# Reshaping a minibinder against a Sphingopyxis blue light sensor protein

A tryptophan lies on the helical surface of the target, a blue light sensor protein from Sphingopyxis, among other hydrophobic side chains and charges of both signs. A 73-residue minibinder was modelled against this surface. The structures and all effects on binding described here came from computational prediction, not from experiment.

Target sequence: MLISTLYVSRSRIEPTRATAAIADLVEVSIANNLRRDITGALLFTGAHFAQILEGREDVITALMKSIGRDERHDQLTVINQAPLKERIFHDWALAYNGPSLFIARHVARVLASPPGVDKQRTARWLTDTMLELMTV

Starting binder: SEEEKLERLLRRVERRFEEFRGPELELKVVRSGIKGIFSGEVDLEEFYEDLLRKLSNPRVARVIRREVERALR

Predicted structure:
């Protein structure tokens, strides 16, 4: 019932418009995710998105279809999706919007990786990174 | 051990950020990058390049590179 999904994608937002576009995205997402009992984190590096979503499987599946149609990004790649016994995140928030320090290169490399490459270490690293960034 | 080496390096890096009053968000990203170096997820040369080009304070970037180089010797 409860699942976690992690994806990465390439941003199609022009850099000069990113601040306003991300603010609008986050505002809408906070409200919608709260209503749907979705927790997690969004990371934006200027070039890429990474996101963890936790919630009911049917809700997450529907949201992922909407995310896949969103024109603000492309090359959507699900790194990990699995059943979740209990939530790791207590709300949903923007974890990071800042310099693309080594995170963007790693995400770009994952997006360029051949199918079948094991991405479990990457999933753990990204999850830990986003959790670290969410703590204050 | 490698885990002990990582922990010592992270503490040194935290002290350097405190000394220079570096931004907390940048510290968190640098910490994640260092953990990625030890796990093999982050390429060392790419880490140095991004550190030196993109960290807000170049002095901090050079100090952090030196700390990482020393720890990996």

Each variant was made from the best design so far, called the parent, and compared with it. In the text, residues numbered 96 and above belong to the target, and lower numbers belong to the binder.

## K28L and R31Y

In the binder's second helix, K28 packed against E132 and L133 and hydrogen-bonded to the backbone of T135, while R31 formed a salt bridge with E132. For the K28L/R31Y variant, the predicted strength of binding shrank, and no reliable complex emerged. Removing both positive charges beside an acidic residue was a plausible cause, though their separate effects were unknown.

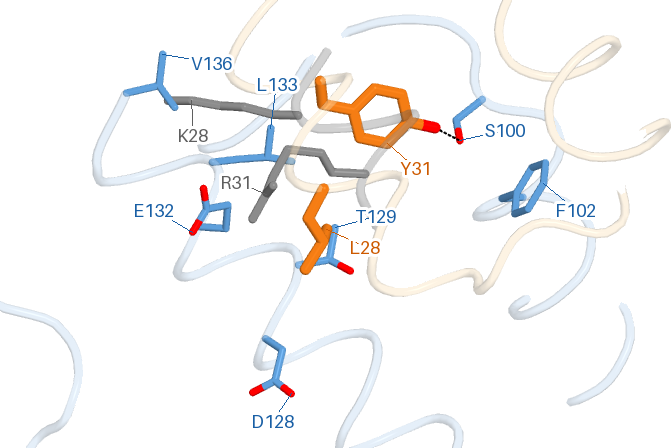
K28L and R31Y near target E132 and L133, with old side chains in gray, new ones in orange and target residues in blue. Each close-up shows one of several predicted models, with close polar atoms joined by dashes; the description keeps to bonds found in a majority of the models.

## L51A

L51, in the third helix, had no consistent contact with the target. With L51A made, the binder was expected to bind about equally well, and the parent was kept. A51 and V42 now touched F102, but polar contacts from S39, E49 and K54 disappeared. The gains and losses may have cancelled.

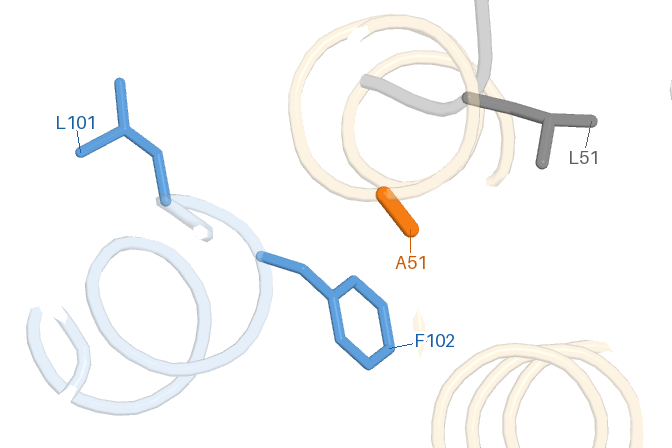
L51A beside target L101 and F102.

## L25V and K28Y

L25, in the second helix, rested on Y96, about one turn from K28 and its contacts with E132, L133 and T135. Bearing L25V and K28Y, the binder was predicted to bind less strongly. Its placement became uncertain. A rigid aromatic ring may have been a poor substitute for the flexible, charged lysine, but this pair alone could not show that.

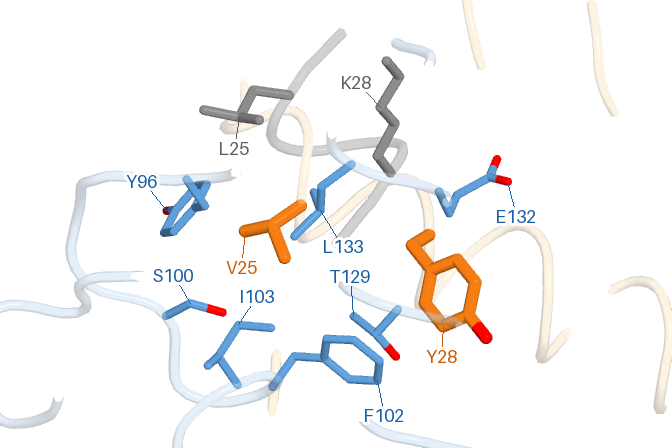
L25V and K28Y with target Y96, E132 and L133.

## K28L and D50W

Here K28L was paired with a substitution in the third helix, where D50 hydrogen-bonded to the backbone of F102, formed a salt bridge with R105 and packed against both. Versus the parent, the K28L/D50W variant was probably the weaker binder. It could not be positioned with confidence. Neither new side chain could form a salt bridge or replace a lost charge, and either might have been responsible.

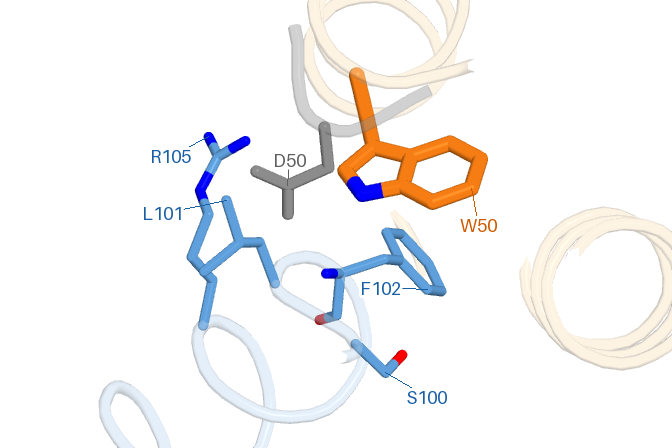
D50W near target L101, F102 and R105.

## K35M and D50E

K35, in the second helix, only grazed E132, whereas D50 engaged F102 and R105. Scoring K35M with D50E suggested poorer binding, with no dependable binding mode. Methionine removed a charge near an acidic patch, while glutamate kept its charge but carried it one carbon farther out. Either could have upset the local pairing.

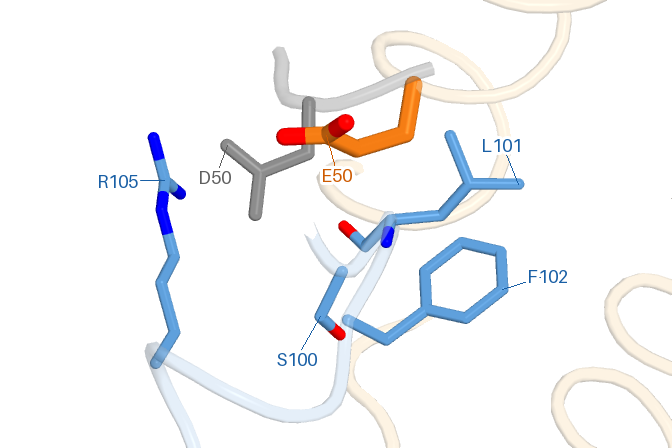
D50E near target F102 and R105.

## L25Q and V29A

L25 and V29 shared a hydrophobic patch, with both touching Y96 and V29 also reaching L101 and F102. After L25Q and V29A, the binder likely bound more loosely. The model found no convincing arrangement for the complex. A polar amide and a small methyl group together presumably covered too little of this nonpolar surface.

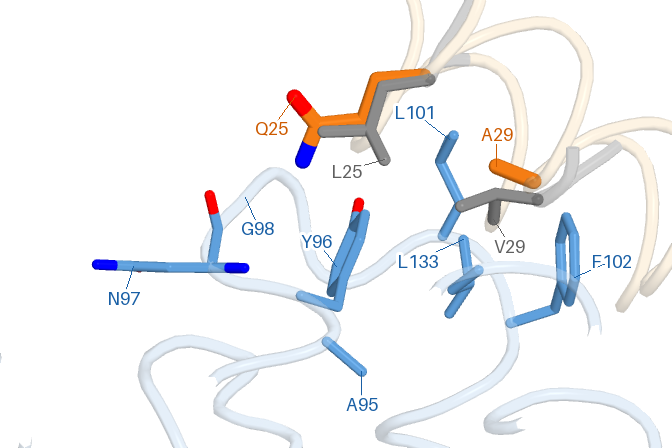
L25Q and V29A, laid onto the parent's pose, near target Y96, L101 and F102.

## K35L

This variant changed only K35, with its marginal contact to E132. For K35L, the computed strength of binding fell, and the binder's position was no longer well defined. Because charges attract without tight packing, the lysine may have contributed more beside D128 and E132 than its light contact implied.

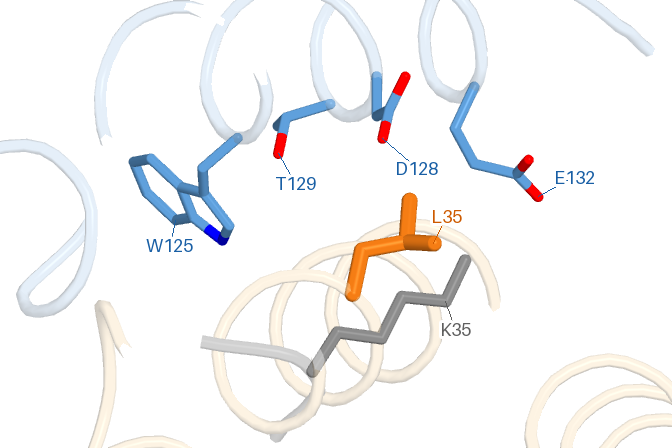
K35L near target W125, D128 and E132.

## V29L

V29 lay against Y96, L101 and F102. With V29L in place, the binder was predicted to bind better, and this variant became the parent. L29 kept those partners and also reached L133, although K54 lost its hydrogen bond to S100. The extra carbon probably filled the hydrophobic patch more completely, and leucine also suits a helix better than valine does.

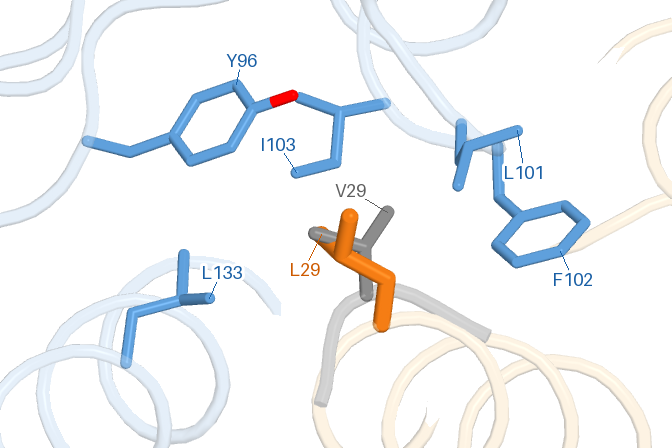
V29L among target Y96, L101, F102, I103 and L133.

## K35R

In the new parent, K35 formed a salt bridge with E132. Bearing K35R, the binder bound with essentially unchanged predicted strength, so lysine stayed. R35 made no lasting contact with the target. Set beside K35L, this suggested that a positive charge in the area mattered more than a particular salt bridge.

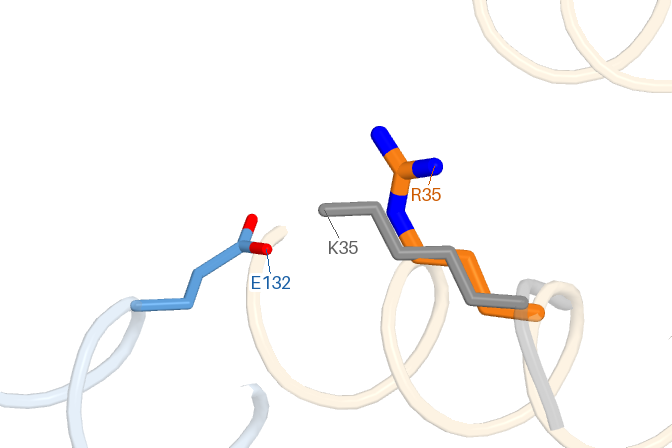
K35R with target E132.

## K28Y and L29F

K28 still contacted E132, L133 and T135, and its neighbor L29 lay against Y96, L101, F102 and L133. Versus the parent, the K28Y/L29F variant was probably a far weaker binder. No trustworthy complex was obtained. Adjacent aromatic rings may have crowded the interface, and the lysine's charge was also gone.

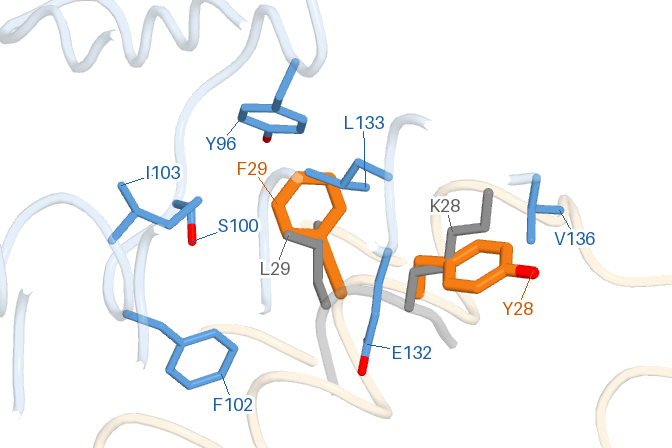
K28Y and L29F near target Y96, F102, E132 and L133.

## E41R and L55I

E41, in the loop between the second and third helices, packed against R121, T122 and W125, with a salt bridge to R121 and hydrogen bonds to H106 and T122. L55, in a later loop, merely brushed L101. Scoring E41R with L55I suggested much poorer binding and left the binder without a clear placement. Charge reversal beside R121 was the likelier cause, though it was not tested alone.

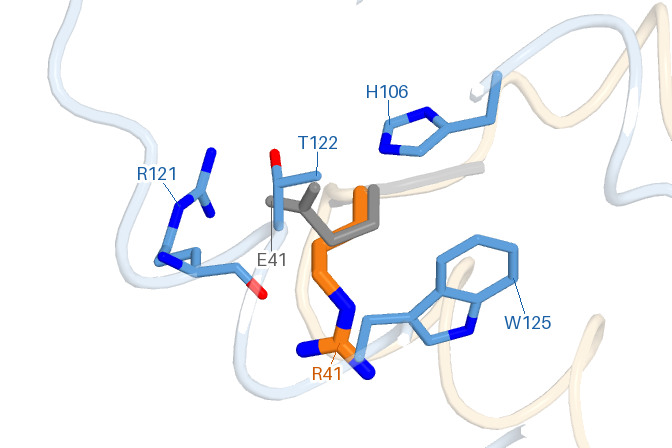
E41R, laid onto the parent's pose, near target H106, R121, T122 and W125.

## R31K and K54R

R31 paired with E132, and K54, in the third helix, packed against L101. After R31K and K54R, the binder likely bound about as before, and neither was adopted. R54 still lay on L101, but K31 made only glancing contact with E132. The K35 salt bridge and the contact between L29 and F102 were lost. Keeping both positive charges may have made these shifts tolerable.

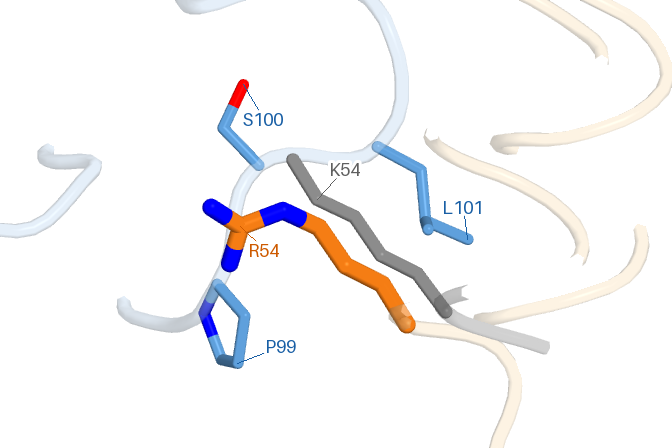
K54R beside target P99, S100 and L101.

## K28Y

K28 was now replaced on its own, at its site beside E132, L133 and the T135 backbone. For the K28Y variant, the predicted strength of binding dropped steeply, and no credible pose remained. This substitution could therefore have accounted for the losses in both earlier pairs that contained it. Lysine probably fitted because it combines a slender nonpolar stem with a charged, hydrogen-bonding tip.

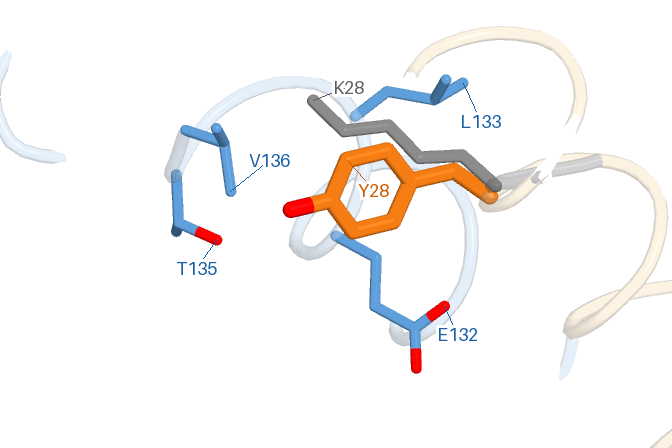
K28Y near target E132, L133, T135 and V136.

## S32W

S32, in the second helix, made a backbone hydrogen bond with W125 and both packed against and hydrogen-bonded to T129. If S32W was introduced, the binder was expected to bind far worse. The two proteins no longer docked in a well-defined way. The helix apparently approached too closely here to admit an indole ring, and the serine hydroxyl was lost as well.

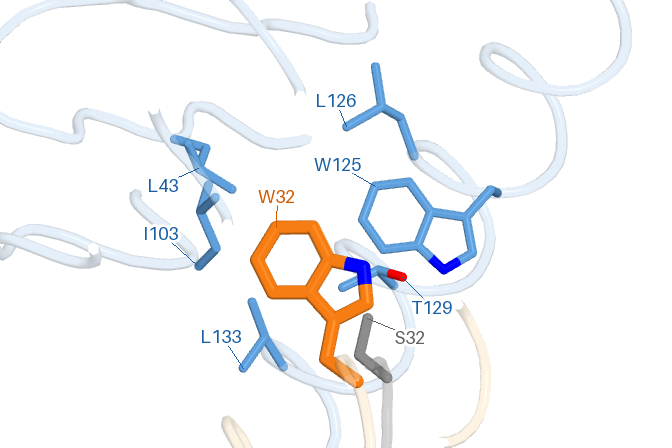
S32W near target I103, W125, T129 and L133.

## L29I

L29 bridged Y96, L101, F102 and L133. Bearing L29I, the binder was modelled to bind about as strongly, and leucine was retained. I29 kept the contacts with Y96, L101 and F102 but missed L133. Since isoleucine and leucine are the same size, the earlier gain over valine may have reflected hydrophobic volume more than the L133 contact itself.

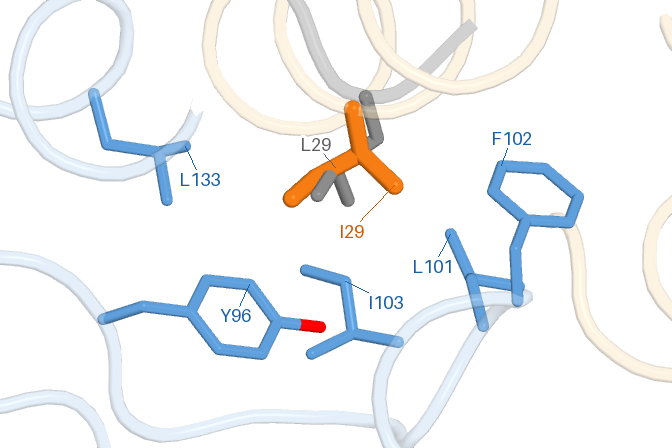
L29I among target Y96, L101, F102 and L133.

## L29E and R31P

L29 occupied the hydrophobic patch, and R31 held its salt bridge to E132. Versus the parent, the L29E/R31P variant was probably much the weaker binder, and its orientation on the target was unresolved. Burying a carboxylate is costly, and a proline at 31 would remove a charge and could distort the helix. The pair could not separate these explanations.

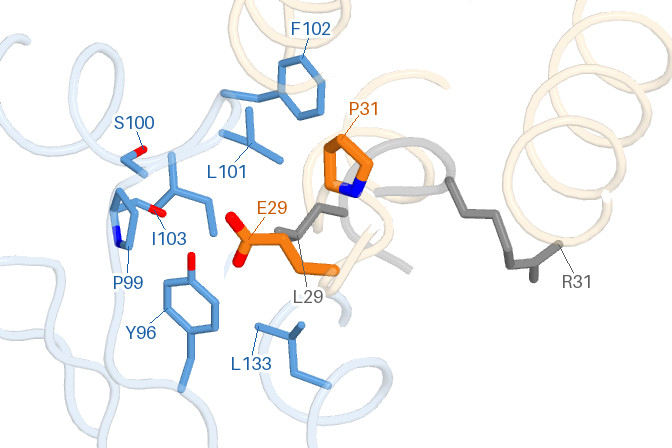
L29E and R31P, laid onto the parent's pose, near target Y96, F102 and L133.

## L25V and E49D

L25 packed against Y96, and E49, in the third helix, formed a salt bridge with R105. Scoring L25V with E49D suggested better binding, and both substitutions passed into the new parent. V25 still touched Y96, while D49 kept the salt bridge and also packed against R105. E41 stopped packing against T122. Shorter side chains of the same chemistry may have allowed a closer fit, but neither could be credited alone.

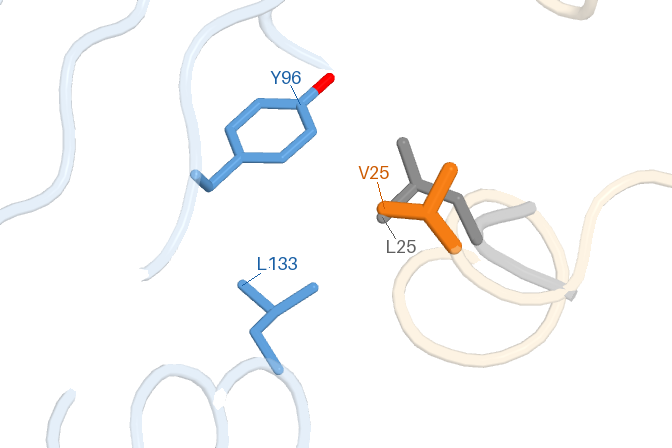
L25V with target Y96 and L133.

## R53P

R53, late in the third helix, had no persistent contact with the target. After R53P, the binder likely bound much more tightly, and the substitution was kept. P53 made no steady contact either, but the interface shifted elsewhere. L29 traded L101 for I103, K35 gained a salt bridge to D128, and G40 gained a backbone hydrogen bond to R121. V30 lost contact with F102, and E41 lost its backbone hydrogen bond with H106.

Proline may have reshaped the end of the helix and reseated the binder, or losing a positive charge may have helped near R105 and R109. The contacts did not settle the question.

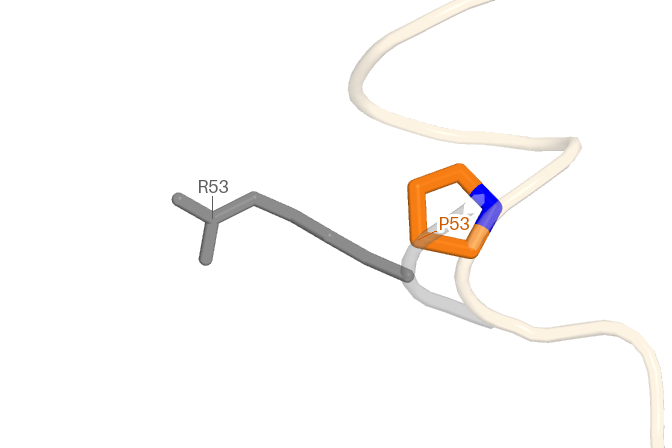
R53P, with the old binder laid onto the new pose and no target residue close enough to be drawn.

## The resulting design

The best design carried L25V, V29L, E49D and R53P. It had a confidently modelled interface and was predicted to bind far better than the starting binder.

Final binder: SEEEKLERLLRRVERRFEEFRGPEVELKLVRSGIKGIFSGEVDLEEFYDDLLPKLSNPRVARVIRREVERALR

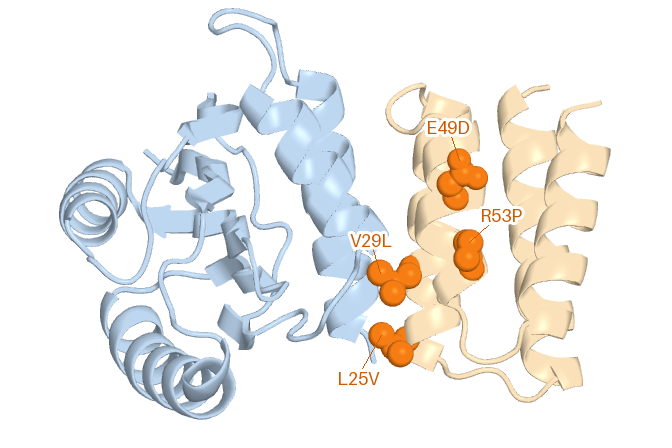
The whole final complex, with the target in pale blue, the binder in pale orange and the side chains that differ from the start as orange spheres.

## What this target wants from a binder

The predictions favored a medium-sized aliphatic residue, leucine or isoleucine, at binder position 29. In the final model L29 lay against I103 and L133, with V25 on Y96 and with V42 and L51 on F102. Nearby, a small serine at 32 fitted against W125 and T129.

Around this core, they favored complementary charges. Lysine at 28 and basic residues at 31 and 35 faced the acidic side formed by E132 and D128. Acidic residues faced the basic side, with E41 at R121, E46 at R109 and D50 at R105 and R109, although the case for these rested on modelled contacts and, for 41 and 50, on paired substitutions. Proline at 53 was strongly favored despite lying outside the direct contacts.

The clearest things to avoid, according to the predictions, were tyrosine at 28, tryptophan at 32 and leucine at 35. Paired substitutions also cautioned, less directly, against a very small, aromatic or charged residue at 29, proline at 31, a positive charge at 41 and replacement of D50.